Side-chain swaps in a minibinder against a DUF2007 domain-containing protein

The site on this DUF2007 domain-containing protein, from the Bacteroidota/Chlorobiota group, posed a problem of mixed chemistry. Its helices and an adjoining loop set greasy side chains among amides and carboxylates, so a partner had to cover nonpolar surface without stranding polar groups away from water. All structures and binding effects described here were computed, not measured.

Target sequence: MPYCPICGYEYEEGIKICPDCNSPLEESEPLICFNCEDILPNKNIFCPHCGYIQTEFLSDEEDIMCEVHPDVEATGCCVICGKAVCSDCAVEHNGRLFCNKDEHIKISENWVVIFTTNLEYEAEMVKANLEGAGIPCMVFSQRDHAYGVTIGDMAIVNVMVQKTNLKEAQEYLNQINLFGENSEEEDN

Starting binder, 63 residues: NLPGETEEERRMREMMEMMRRMMEHFGRKFRRMRRNGGSAQEFREAMQAMLNFAIFIYKKYLQ

Folding the sequences together gives this model.
């Protein structure tokens, strides 16, 4: 059945545009986080919204261990830095997992993800252009952690800006259109 | 680092890879814009975006 990739609602056949989001509908079923029930853009090993691990996407021989306690399996990762955390290490705040660095909760309160990619160079390109426009930003990469080899192309790289700059940054990135909109098909 | 590689050699190798990715990305973008009739403004914006990334690469690897 067609569904909206933005809000996740399913519609009757024949409807082509989500009436609430004004976006094209898709025919495949969405991937859903087992914890927060938000839509996952990929088979992300860690939910990009809440940080919880999606073990059904791991192969049978893959385990992801807590970065601090290597003998304990991770329950998720810090939504800011990507550090793999177990239930003892994790700090839950507003339904999202963090590591024990207080600064990361403060970052989550004042900064927002503006761009997410699986490719580090794309995130750096976005960062370079935001900084070139005078907009401060930070890049956090799951590839910087030991499990990054295990999750490979599913590793998430986030670019964050201050919440006060979000609208300006979005307008600028839309204006420069770094990644093109010509319905480019990738054969990856 | 690769075996026997100094820190300067590693930085140069990584810089060259980033330059390659920049050239591939923007090369595709310019080819698409030429094919689809991109405006002068769109070309200027793409060129500025490439320049911003080139400056980032320079600062990261050559400073």
């Amino acid at each position: 059945m067609p569904y909206c990739p933005i809000c996740g609602y399913e519609y009757e056949e024949g409807i082509k545009i989500c009436p609430d989001c004004n976006s094209p509908l898709e025919e495949s079923e969405p991937l859903i986080c087992f914890n927060c029930e938000d839509i996952l853009p990929n088979k992300n090993i860690f939910c990009p919204h809440c940080g919880y691990i999606q073990t059904e996407f791991l192969s049978d021989e893959e385990d992801i261990m807590c970065e601090v306690h290597p003998d304990v399996e991770a329950t998720g990762c810090c939504v800011i830095c990507g550090k793999a955390v177990c239930s003892d290490c994790a700090v839950e705040h507003n339904g999202r997992l963090f590591c024990n660095k207080d600064e990361h909760i403060k970052i989550s309160e004042n900064w927002v993800v503006i761009f997410t990619t699986n490719l580090e160079y794309e995130a750096e390109m976005v960062k370079a252009n935001l900084e070139g426009a005078g907009i401060p930003c930070m890049v956090f990469s799951q590839r910087d952690h030991a499990y990054g080899v295990t999750i490979g192309d599913m590793a998430i790289v986030n670019v964050m800006v201050q919440k006060t700059n979000l609208k300006e940054a979005q307008e600028y990135l839309n204006q420069i259109n770094l990644f093109g909109e010509n319905s480019e098909e990738e054969d990856n | 680092n690769l075996p026997g590689e100094t820190e300067e050699e590693r930085r140069m190798r990584e810089m060259m890879e980033m330059m390659r990715r920049m050239m591939e990305h923007f090369g595709r973008k310019f080819r698409r814009m030429r094919r689809n009739g991109g405006s002068a403004q769109e070309f200027r914006e793409a060129m500025q975006a490439m320049l911003n990334f080139a400056i980032f690469i320079y600062k990261k690897y050559l400073q």

The binder met the target with two helices. Each round made one or more swaps in the best design so far and was judged against it.

Round 1. The Asn52Lys + Phe53Met change was predicted to hurt binding severely. On the binder's second helix, Asn52 had hydrogen-bonded to target Asn129, while Phe53 lay against target Glu124 and Met125. The variant could not be placed with confidence. Trading a short amide and a rigid ring for flexible chains may have loosened the fit, but the two effects could not be separated.

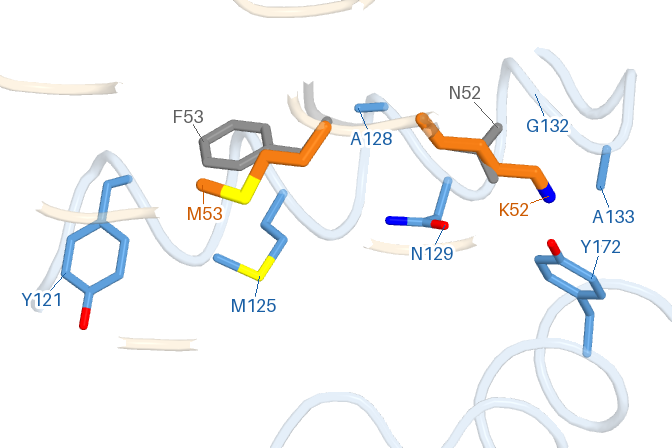
Asn52Lys + Phe53Met laid onto the earlier pose, with old side chains gray, new ones orange, and target residues, including Met125 and Asn129, blue. Throughout, dashed lines are the polar contacts of just the one model drawn; the text goes by what most predictions agree on, which may be fewer bonds.

Round 2. Per the model, His25Glu + Glu45Arg + Ala49Arg probably impaired recognition of the target, and badly. His25, on the first helix, had touched target Met125 and Phe179 and hydrogen-bonded to the Leu178 backbone. On the second, Glu45 had bonded to target Gln175, and the Ala49 backbone to target Asn129. With three changes of charge and no reliable pose, no single swap could be blamed.

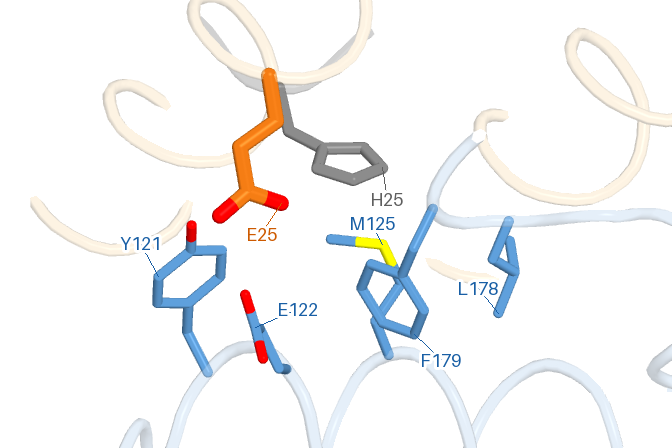
His25Glu laid onto the earlier pose, near target Met125, Leu178 and Phe179.

Round 3. Introducing Ala49Gln + Ala54Lys into the binder sharply decreased its predicted affinity. Both sat on the second helix, where Ala49 lay close to target Asn129 and Ala54 had no lasting target contact. Crowding at position 49 seemed plausible, although there was no dependable structure to show it, and the lysine may have contributed.

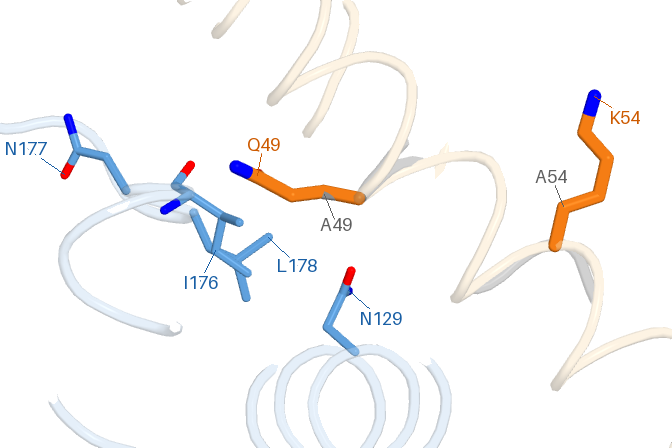
Ala49Gln + Ala54Lys superimposed on the earlier pose, with target Asn129, Ile176 and Leu178.

Round 4. Against the best design so far, Arg32Asn + Asn52Met + Phe53Asn likely lost heavily on computed binding. Arg32, on the first helix, had only grazed target Asn182 and Glu184. The other swaps removed the amide that bonded to target Asn129 and the ring that covered Met125. The binding mode became uncertain. As in round 1, losing Phe53 was a reasonable suspect, but it was never tested alone.

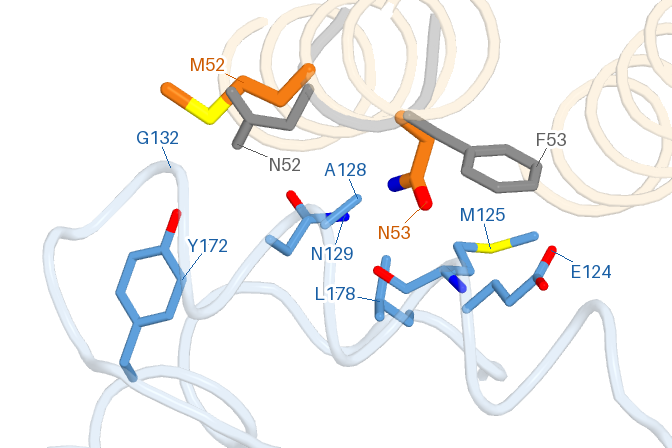
Asn52Met + Phe53Asn laid onto the earlier pose, near target Glu124, Met125 and Asn129.

Round 5. Within the binder, Arg21Val did not appreciably alter modelled affinity. Valine rested on target Tyr121 from the first helix, as arginine had, and binder Arg32 picked up a contact with target Glu181. The charge at position 21 appeared dispensable, but the swap was not kept.

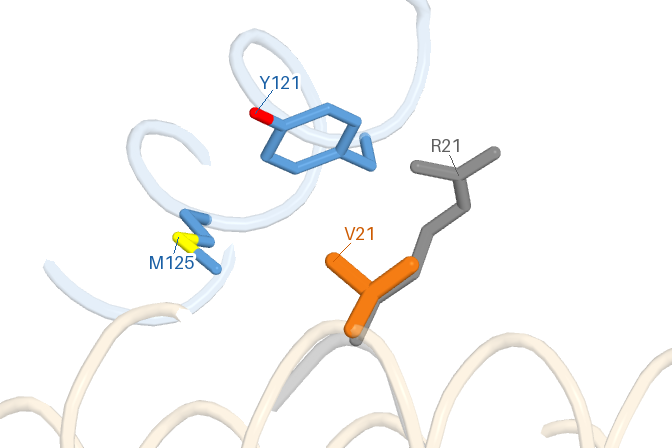
Arg21Val beside target Tyr121 and Met125.

Round 6. Making Met18Asn + Lys29Tyr + Ala49Leu left the best design so far the stronger predicted binder by a wide margin. On the first helix, Met18 had leaned on target Tyr121, and Lys29 had hydrogen-bonded to the backbone of target Asn177. No trustworthy pose emerged. Losing either contact could have mattered, as could the added bulk at position 49.

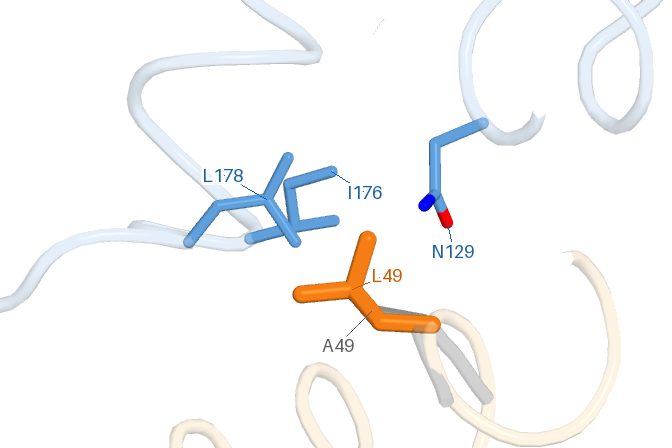
Ala49Leu superimposed on the earlier pose, near target Asn129, Ile176 and Leu178.

Round 7. The Glu45Ile change was predicted to help binding greatly. Glutamate had touched and hydrogen-bonded to target Gln175, whereas isoleucine settled against target Ile176. A carboxylate is costly to strip of water, and a nonpolar contact probably repaid burial better. Removing a negative charge opposite an acidic target may also have helped. Ile45 was carried forward.

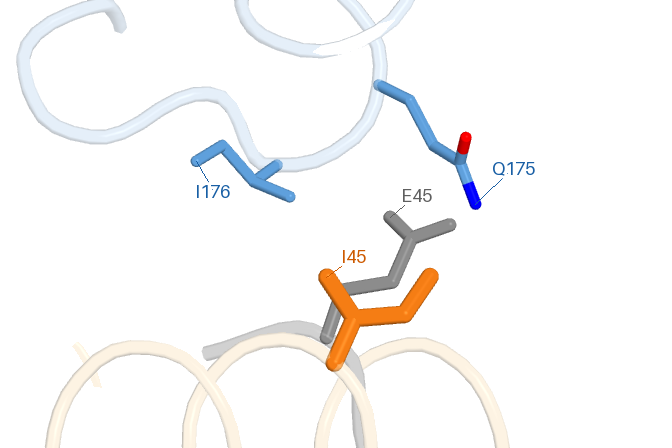
Glu45Ile beside target Gln175 and Ile176.

Round 8. Per the model, Ala49Val probably caused a large drop in recognition of the target. Valine kept the backbone hydrogen bond to target Asn129 and added contacts with Asn129 and Ile176, while binder Arg35 gained a salt bridge to target Asp187. These gains did not explain the loss. My inference was that even valine was too large where the helix approached so closely, consistent with rounds 2, 3 and 6.

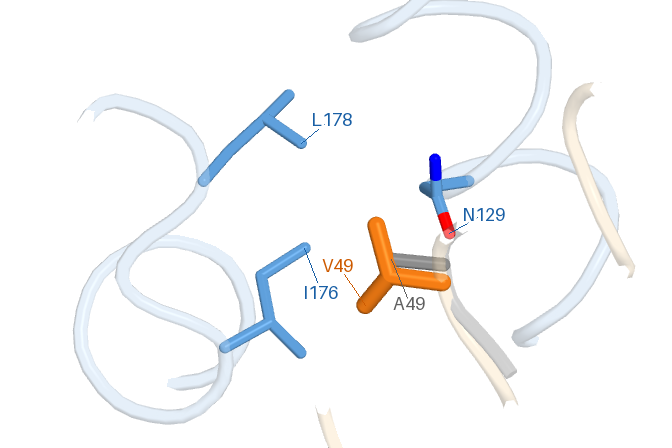
Ala49Val among target Asn129, Ile176 and Leu178.

Round 9. Introducing Arg21Gln left the binder's predicted affinity essentially unchanged. Glutamine took over the contact with target Tyr121, presumably because its methylenes and flat amide could lie against a ring much as arginine did. The design kept Arg21.

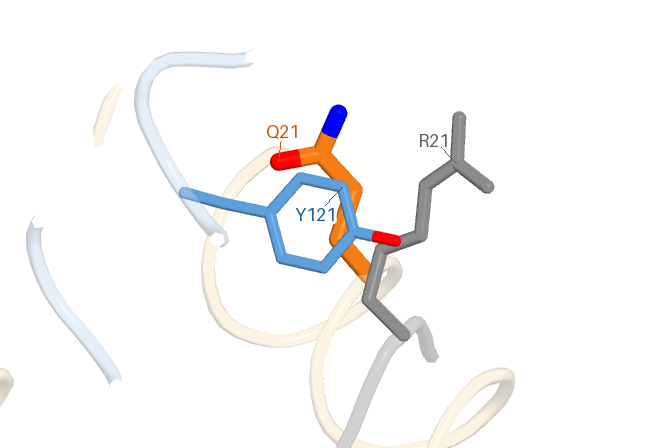
Arg21Gln beside target Tyr121.

Round 10. Against the best design so far, Arg21Asn + Arg28Leu + Phe56Ser likely won on modelled binding. Asn21 still touched target Tyr121, and position 28, on the first helix, made no steady contact before or after. On the second helix, Ser56 kept the phenylalanine's contact with target Ala128 but gave up Glu124, and binder Phe53 now reached target Tyr121. Smaller side chains may have let that ring settle closer, though no swap could be credited individually. All three were carried forward.

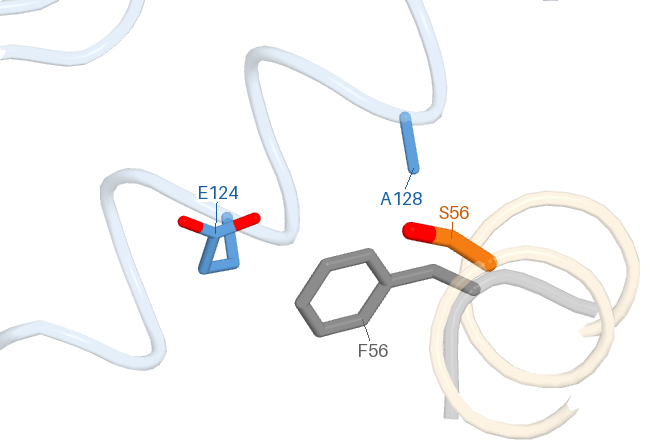
Phe56Ser beside target Glu124 and Ala128.

Round 11. Within the binder, Asn21Gln + His25Phe made little difference to computed affinity. Gln21 stayed on target Tyr121. Phe25 kept target Met125 and Phe179 and added Tyr121, but could not hydrogen-bond to the Leu178 backbone, which binder Lys29 engaged instead. Gains and losses may have cancelled, and neither swap was kept.

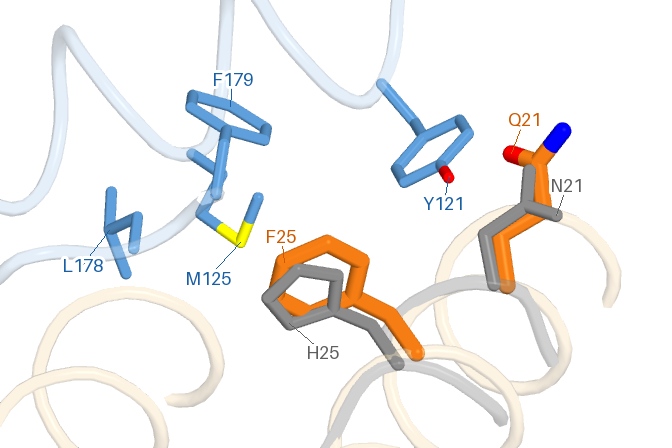
Asn21Gln + His25Phe with target Tyr121, Met125, Leu178 and Phe179.

Round 12. With Asn36Thr in place, the variant was predicted to roughly match the best design so far. Neither side chain at this first-helix position held a contact with the target, which fitted the neutral result. Asn36 stayed.

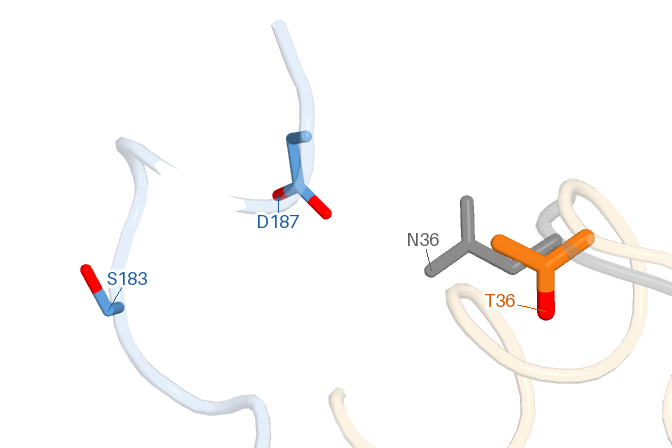
Asn36Thr with target Ser183 and Asp187.

Round 13. The His25Phe + Leu28Arg change was about neutral for predicted binding. Phe25 again gave up the histidine's hydrogen bond, here lying among target Tyr121, Met125, Leu178 and Phe179, and binder Phe26 gained a contact with Leu178. Arg28 merely brushed target Tyr121. The patch seemed to accept either ring at position 25, and the pair was not adopted.

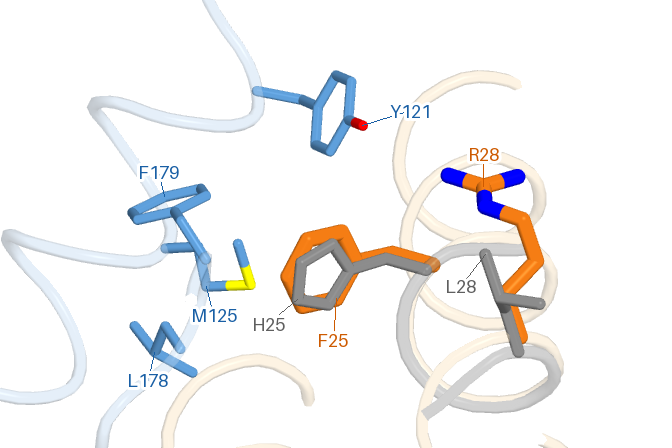
His25Phe + Leu28Arg with target Tyr121, Met125, Leu178 and Phe179.

Round 14. Per the model, Ala40Glu + Asn52Phe probably enhanced recognition of the target. Position 40, on the second helix, had no stable target contact in either form. Phe52 surrendered the hydrogen bond to target Asn129 but lay across that residue and Gly132. Glycine leaves an open patch on a helix that suits a flat ring, so this was the likelier source of the gain, although it was not isolated. Both swaps were carried forward.

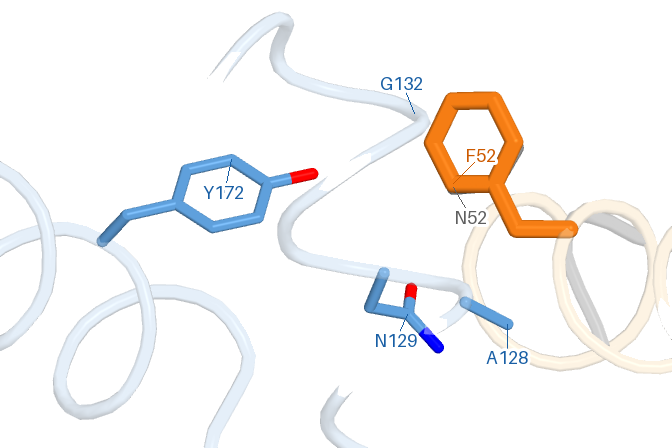
Asn52Phe with target Ala128, Asn129, Gly132 and Tyr172.

Round 15. Introducing Arg32Thr + Phe52Gly decreased the binder's expected affinity. Arg32 by now formed a salt bridge with target Glu185, whereas threonine only skimmed Asn182. Gly52 left target Asn129 and Gly132 uncovered and scarcely reached Ala128. Either loss could have been responsible, and glycine also tends to destabilize helices. Both swaps were dropped.

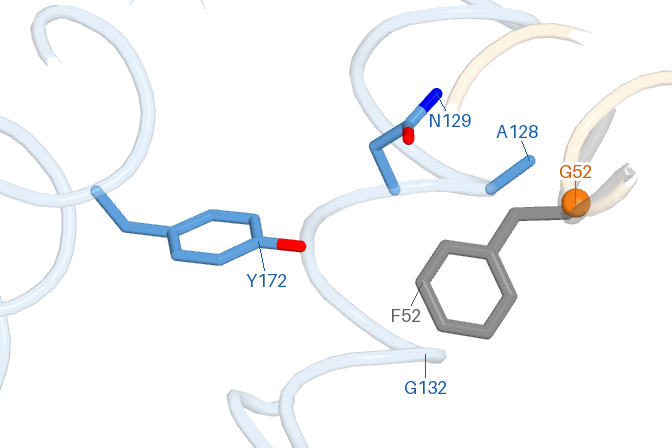
Phe52Gly with target Ala128, Asn129, Gly132 and Tyr172.

Round 16. Against the best design so far, Asn21Val likely lost on predicted binding. Valine still touched target Tyr121, but binder Phe53 no longer did. Valine had been harmless in round 5, before that aromatic contact existed, so its cost here may have come from disturbing a neighbour's packing. Asn21 stayed.

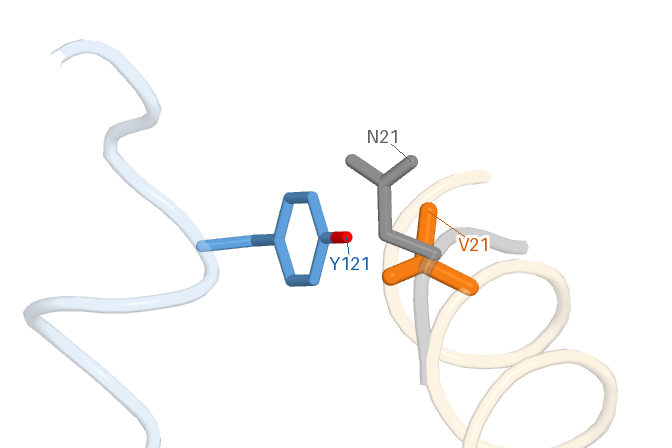
Asn21Val beside target Tyr121.

The best design overall came from round 14 and carried Arg21Asn + Arg28Leu + Ala40Glu + Glu45Ile + Asn52Phe + Phe56Ser. It was predicted to bind far better than the start, with a confidently modelled interface.

Final sequence: NLPGETEEERRMREMMEMMRNMMEHFGLKFRRMRRNGGSEQEFRIAMQAMLFFAISIYKKYLQ

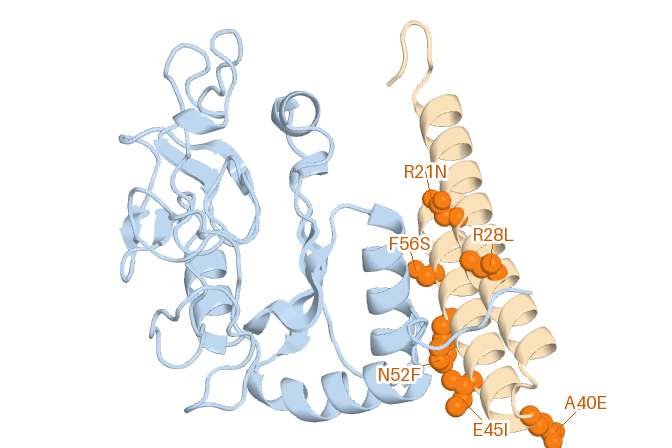
The whole final complex, with the target pale blue, the binder pale orange, and side chains that differ from the start as orange spheres.

For this target, the predictions favored a largely nonpolar face on the binder's second helix: an aliphatic residue at 45 against target Ile176, alanine at 49 beside Asn129, a ring at 52 over Asn129 and Gly132, and another at 53 against Tyr121, Glu124 and Met125. Serine sufficed at 56. Single swaps supported positions 45 and 49, while the others rested on combined changes. On the first helix, the favored design had Met18 and Asn21 on target Tyr121 and Phe26 on Met125, and either histidine or phenylalanine served at 25.

Polar contacts completed the modelled interface, though none was tested alone. Binder Lys29 bonded to the target's Asn177 backbone and Gln48 to its Tyr172, while binder Arg32 and Lys60 paired with target Glu185 and Glu124. The predictions argued against anything larger than alanine at 49, glutamate at 45, and valine at 21 once Phe53 reached the target's tyrosine, and more tentatively against removing the rings at 52 and 53.